Binder variants against a bacterial PadR domain protein

A phenylalanine on an early helix of the target anchors a largely hydrophobic site, which also takes in a loop and the helix near the C terminus. The target is a bacterial transcription regulator, a PadR N-terminal domain-containing protein. All structures and binding outcomes here were estimated by computation, and none was measured.

Target sequence: MMKDKILRKLFLGFIQIHILRHASQSPFFGAWLMDHLQAHGYRVSPGMLYPLLHRMETDELIKMEVQVAEGRQRKFYRITPLGREVLDEANYKITELSHRMND

Starting binder, 70 residues: DSGNSLAALANESFDDLFEAFYEHGITVEDLREMFRKFFGPDPDESARKLFDAFVKAFKEFQREKAEEEQ

Folding the sequences together gives this model.
Amino acid sequence: MMKDKILRKLFLGFIQIHILRHASQSPFFGAWLMDHLQAHGYRVSPGMLYPLLHRMETDELIKMEVQVAEGRQRKFYRITPLGREVLDEANYKITELSHRMND
Amino acid sequence: DSGNSLAALANESFDDLFEAFYEHGITVEDLREMFRKFFGPDPDESARKLFDAFVKAFKEFQREKAEEEQ
Repeated sequence: MMKDKILRKLFLGFIQIHILRHASQSPFFGAWLMDHLQAHGYRVSPGMLYPLLHRMETDELIKMEVQVAEGRQRKFYRITPLGREVLDEANYKITELSHRMND
Repeated sequence: DSGNSLAALANESFDDLFEAFYEHGITVEDLREMFRKFFGPDPDESARKLFDAFVKAFKEFQREKAEEEQ
């Protein structure tokens, strides 16, 4: 039970980094992200993903924007400057840790 | 609390995390299974590289731990 909780917490961290990387490359909307993750075999549910996106937006790591396409309003998420800084820090710290261990 | 997952990965020290892995019997295989389950068979190259660096660090922790027990 505790083992599952530890792994789940780590997974949510990695999925947030993954979401930020997608947002840094192009805007996306939640339905696309859900379909994309599930098509690649991710065990992600709407009950996990949408609250996570909301939390990331509340933390200002991503921003929801409304775009009009074909006369419809669609909600897109894109990375913020803060989100880019967090993404870079997470990548740097994990990479630095692995290099430190090579001494 | 439930929103602290990214903060845990951005934490400056992974020693506490690796100690928890050791205490609960979490192995490199557990980590690889988790990654495969959550990132799929064809993950983003950047995600793969980040995970590989994390696993490399954990393997070194395991080697150091084994040496201390000998």

That phenylalanine, target F14, initially met binder L9, F39, L50 and F54. Each variant was compared with the parent, meaning the best design up to that point. All replacements were in the binder.

K37R, in helix 3, left computed binding about the same and was not kept. The lysine had shared a backbone hydrogen bond with target R43, whereas the arginine hardly reached that residue. Binder G25 gained a hydrogen bond to target K3 and binder S46 lost one to target R21, so the changes may have offset each other.

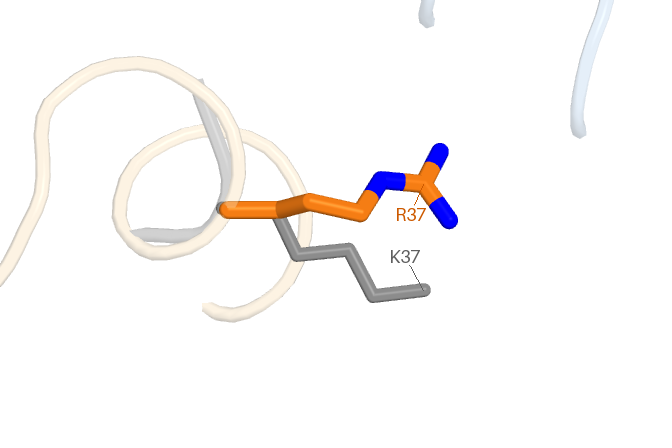
K37R with the old binder overlaid on the new pose, old side chain gray and new orange; target residues, blue in close-ups, are too distant to appear here. Throughout, dashed lines are the polar contacts of just the one model drawn; the discussion ignores those that don't recur across predictions.

E12Y, in the loop after helix 1, brought a predicted loss and was dropped. The glutamate had only grazed target K93. The variant could not be placed reliably on the target, so its contacts offer no explanation, though a negative charge near that lysine may have been useful.

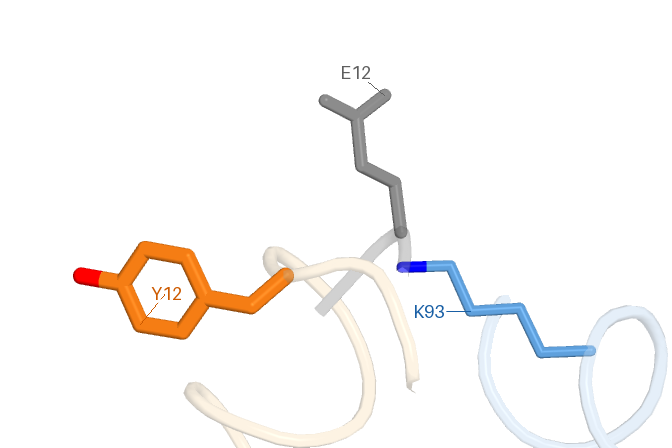
E12Y beside target K93.

With L31I in helix 3, computed binding held level, and the parent stayed. The leucine had lain at the fringe of target L7 and L10, while the isoleucine, which branches closer to the backbone, rested against target F11. Contacts elsewhere were both made and broken, suggesting a rearrangement with no net benefit.

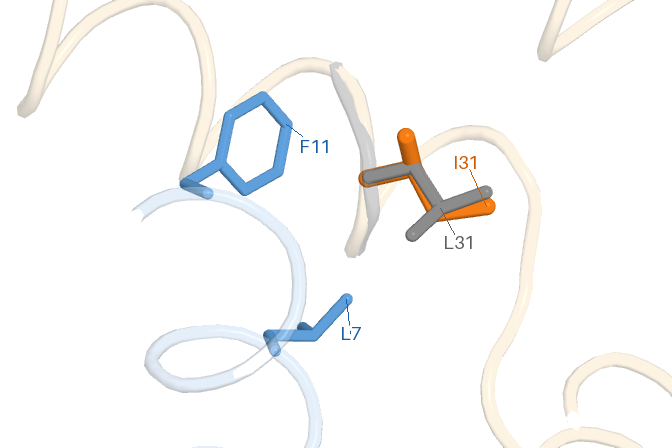
L31I with target L7 and F11, the old binder overlaid on the new pose.

When D30Q in helix 3 was combined with E64W in helix 4, computed binding went down, and both were discarded. Binder D30 had formed a salt bridge with target K3, and binder E64 had scarcely met target M101. The variant had no dependable modelled pose. Neutral glutamine cannot keep a salt bridge, but the bulky tryptophan could equally have been responsible.

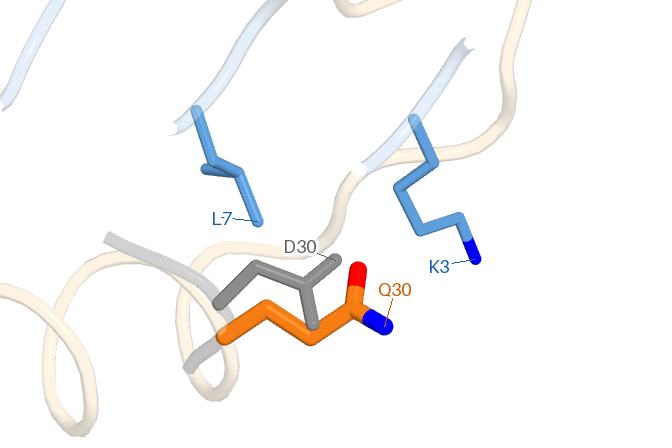
D30Q with target K3 and L7.

A53L, in helix 4, gave a predicted gain and became the parent. The alanine had touched target I94, whereas the leucine reached L97, S98 and M101 along the target's C-terminal helix. A longer hydrophobic side chain probably covered this surface better. New backbone hydrogen bonds, from binder L6 to target Q16 and from binder E12 to target K93, may also have helped.

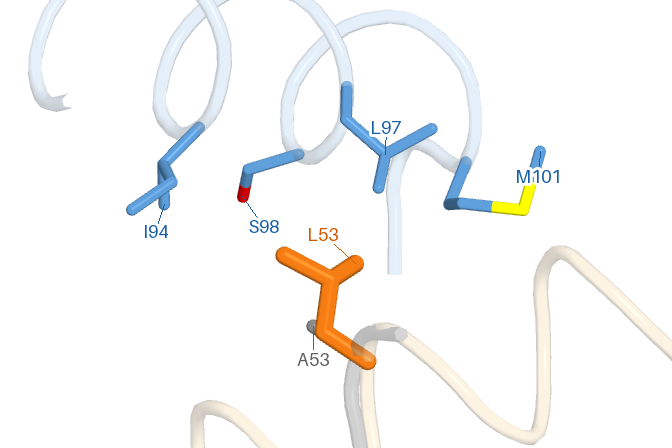
A53L with target I94, L97, S98 and M101.

Computed binding went up with G40T, in the loop after helix 3, and the replacement was carried forward. The glycine had made only marginal contact with target G41 and R43. The threonine settled against both and formed a backbone-to-backbone hydrogen bond with G41, while the backbone of binder F39 bonded to target R43. A residue less flexible than glycine plausibly steadied the pairing of the two loops.

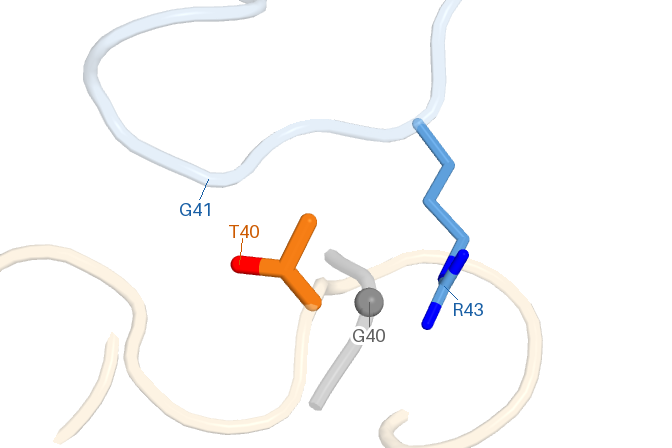
G40T with target G41 and R43.

F38N, in helix 3, produced a predicted gain and was retained. The phenylalanine had lain against target R8, F11 and M48. The smaller, polar asparagine kept only F11 of these, along with the existing backbone hydrogen bond to target R43. The contacts do not explain the gain, although the aromatic ring was evidently dispensable.

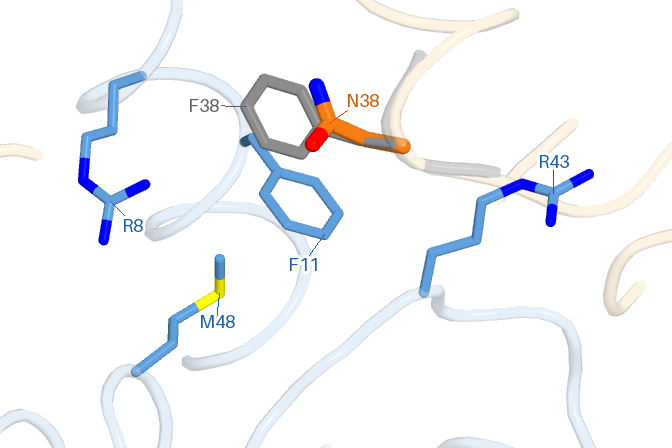
F38N with target R8, F11, R43 and M48.

With S5L in helix 1, computed binding went up, giving a new parent. The serine had hydrogen-bonded to the backbone of target K9 and G13. The leucine instead nestled among target L10, G13, F14 and I17. Glycine leaves a hollow on a helix surface, and filling the one at G13 probably outweighed the lost bonds. Nearby, binder L9 gained contacts with target I17, A90 and I94, while binder L6 lost target I17.

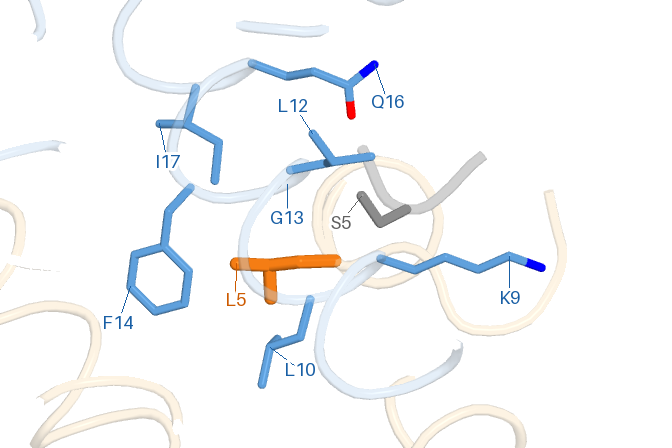
S5L amid target residues including K9, L10, G13, F14 and I17.

A20V in helix 2 and F54I in helix 4 together yielded a predicted gain, and both entered the parent. The valine packed against target I6, which the alanine had only brushed. Position 54 exchanged the phenylalanine's contact with target L10 for the isoleucine's with target F14. Binder F21 picked up target L10, and binder D15 formed a salt bridge with target R100. The hydrophobic fit may have improved, but neither replacement was tested alone.

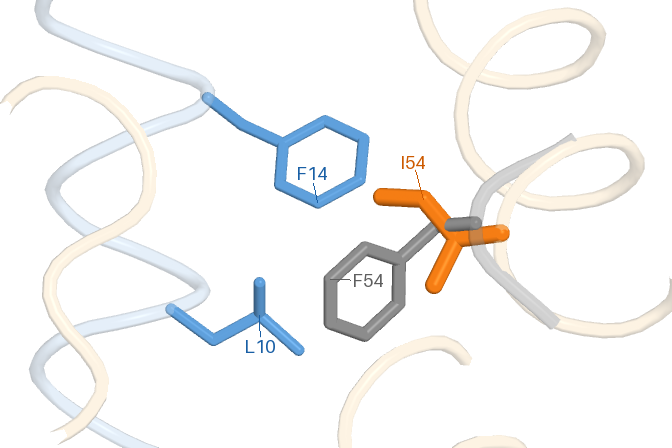
F54I with target L10 and F14.

K56R, in helix 4, made no appreciable difference to computed binding and was set aside. Like the lysine, the arginine leaned on target M101 and formed a salt bridge with target D103. The lysine's hydrogen bond to the M101 backbone disappeared, as did the contact of binder E60 with that methionine, apparently at little cost.

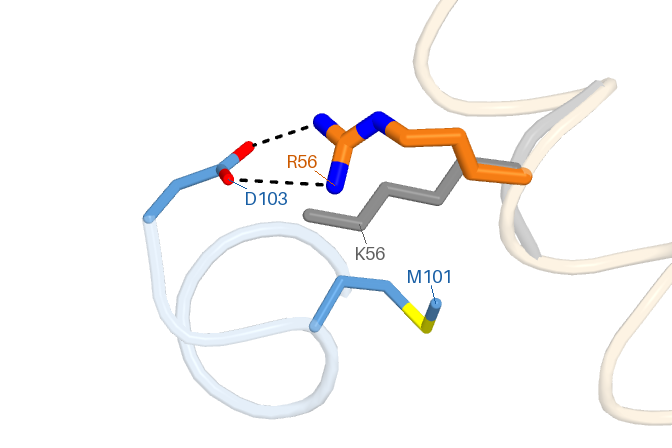
K56R with target M101 and D103.

Computed binding was essentially unchanged by T40E, so the threonine stayed. The glutamate preserved the backbone bond to target G41 and the packing against target G41 and R43. It added a salt bridge to R43, but binder F39 lost its hydrogen bond to that arginine. What threonine and glutamate shared probably mattered more in this loop than charge.

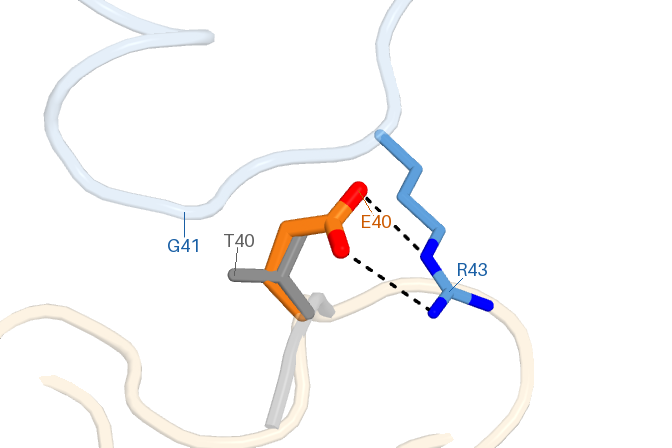
T40E with target G41 and R43.

L50K, in helix 4, led to a predicted loss and was rejected. The lysine still touched target F14 and I94, as the leucine had, but brought a positive charge close to target R21. Repulsion, together with the cost of placing a charge in hydrophobic surroundings, is a likely cause. Binder K56 also traded its salt bridge with target D103 for a hydrogen bond to target N102.

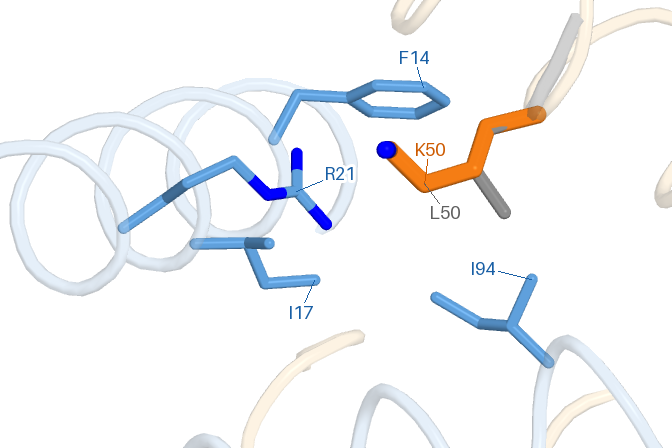
L50K with target F14, I17, R21 and I94.

N11E, in helix 1, showed neither a predicted gain nor a loss and was not adopted. Asparagine and glutamate both merely skirted target K93, so the added negative charge was presumably too peripheral to pair with it.

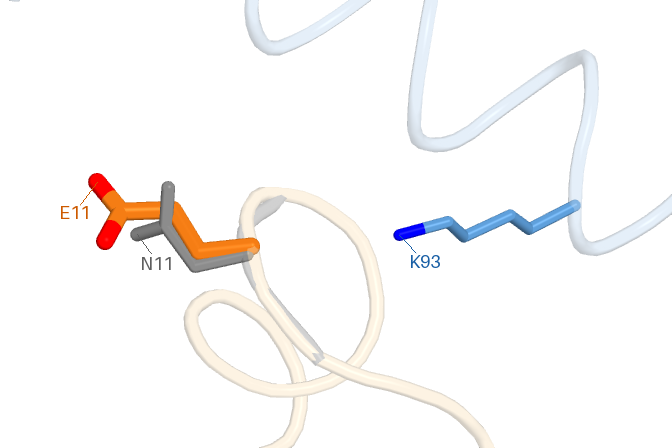
N11E beside target K93.

After G25D, in the loop following helix 2, computed binding stayed about where it was, and the parent stood. Both residues hydrogen-bonded to target K3 through the backbone, and the aspartate side chain added no salt bridge.

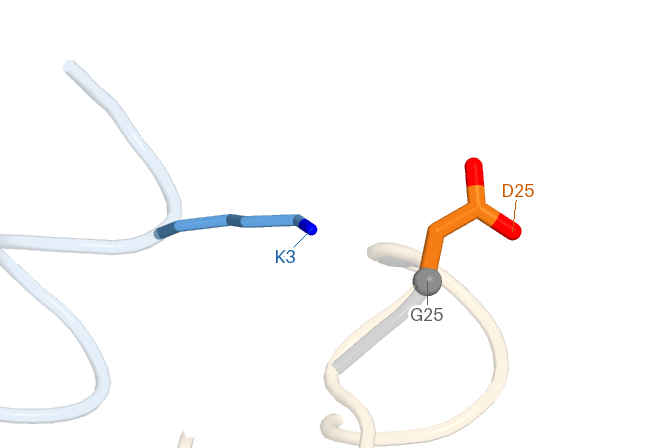
G25D beside target K3.

Pairing G25D with K56L also left computed binding level, and neither was kept. Position 25 held its backbone bond to target K3. The leucine maintained packing against target M101 but gave up the lysine's hydrogen bond to it and the salt bridge with target D103. Since G25D alone had been neutral, those polar contacts appeared to contribute little.

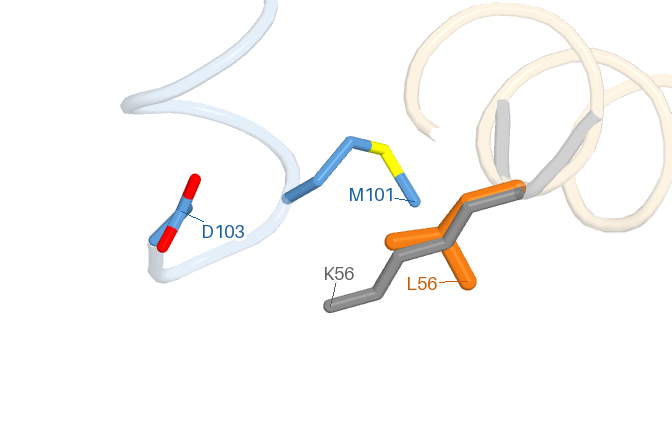
K56L with target M101 and D103.

H24Y in helix 2, combined with K56R, had no clear effect on computed binding, and the parent was retained. The tyrosine covered target M2 and I6 just as the histidine had, finding no new partner. The arginine kept the salt bridge with target D103, but neither it nor binder E60 still packed against target M101.

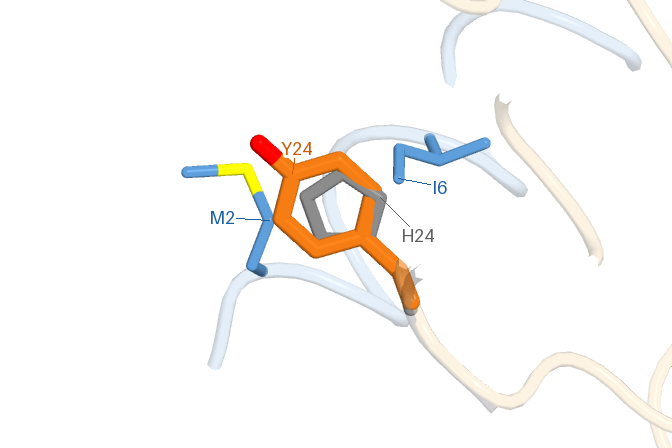
H24Y with target M2 and I6.

The best design overall carried S5L, A20V, F38N, G40T, A53L and F54I. Its computed binding ranked far above that of the starting binder, and its interface was predicted with confidence.

Final sequence: DSGNLLAALANESFDDLFEVFYEHGITVEDLREMFRKNFTPDPDESARKLFDLIVKAFKEFQREKAEEEQ

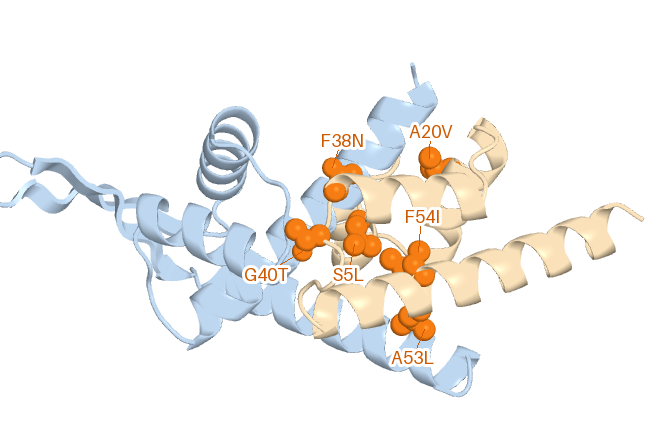
The whole final complex, with the target pale blue, the binder pale orange and side chains that differ from the start as orange spheres.

For this target, the predictions favored broad hydrophobic coverage. Binder L5, F39, L50, F51 and I54 surrounded target F14, with leucine preferred to serine at position 5. Binder V20, F21, H24, I26 and M34 covered the patch formed by target I6, L7, L10 and F11, although V20 and I54 were supported only as a pair. Binder L9, F14, L53 and A57 lined the target's C-terminal helix, where leucine outdid alanine at position 53.

At the target loop around G41 and R43, the models favored backbone pairing, with threonine or glutamate at binder position 40 and asparagine over phenylalanine at 38. The replacements tried at binder positions 11, 24, 25, 31, 37 and 56 made little predicted difference, and neither an added salt bridge to target R43 nor the removal of one to target D103 shifted the outcome. The predictions argued against a positive charge at binder position 50, near target R21, and, for less certain reasons, against tyrosine at 12 and the combination of D30Q with E64W.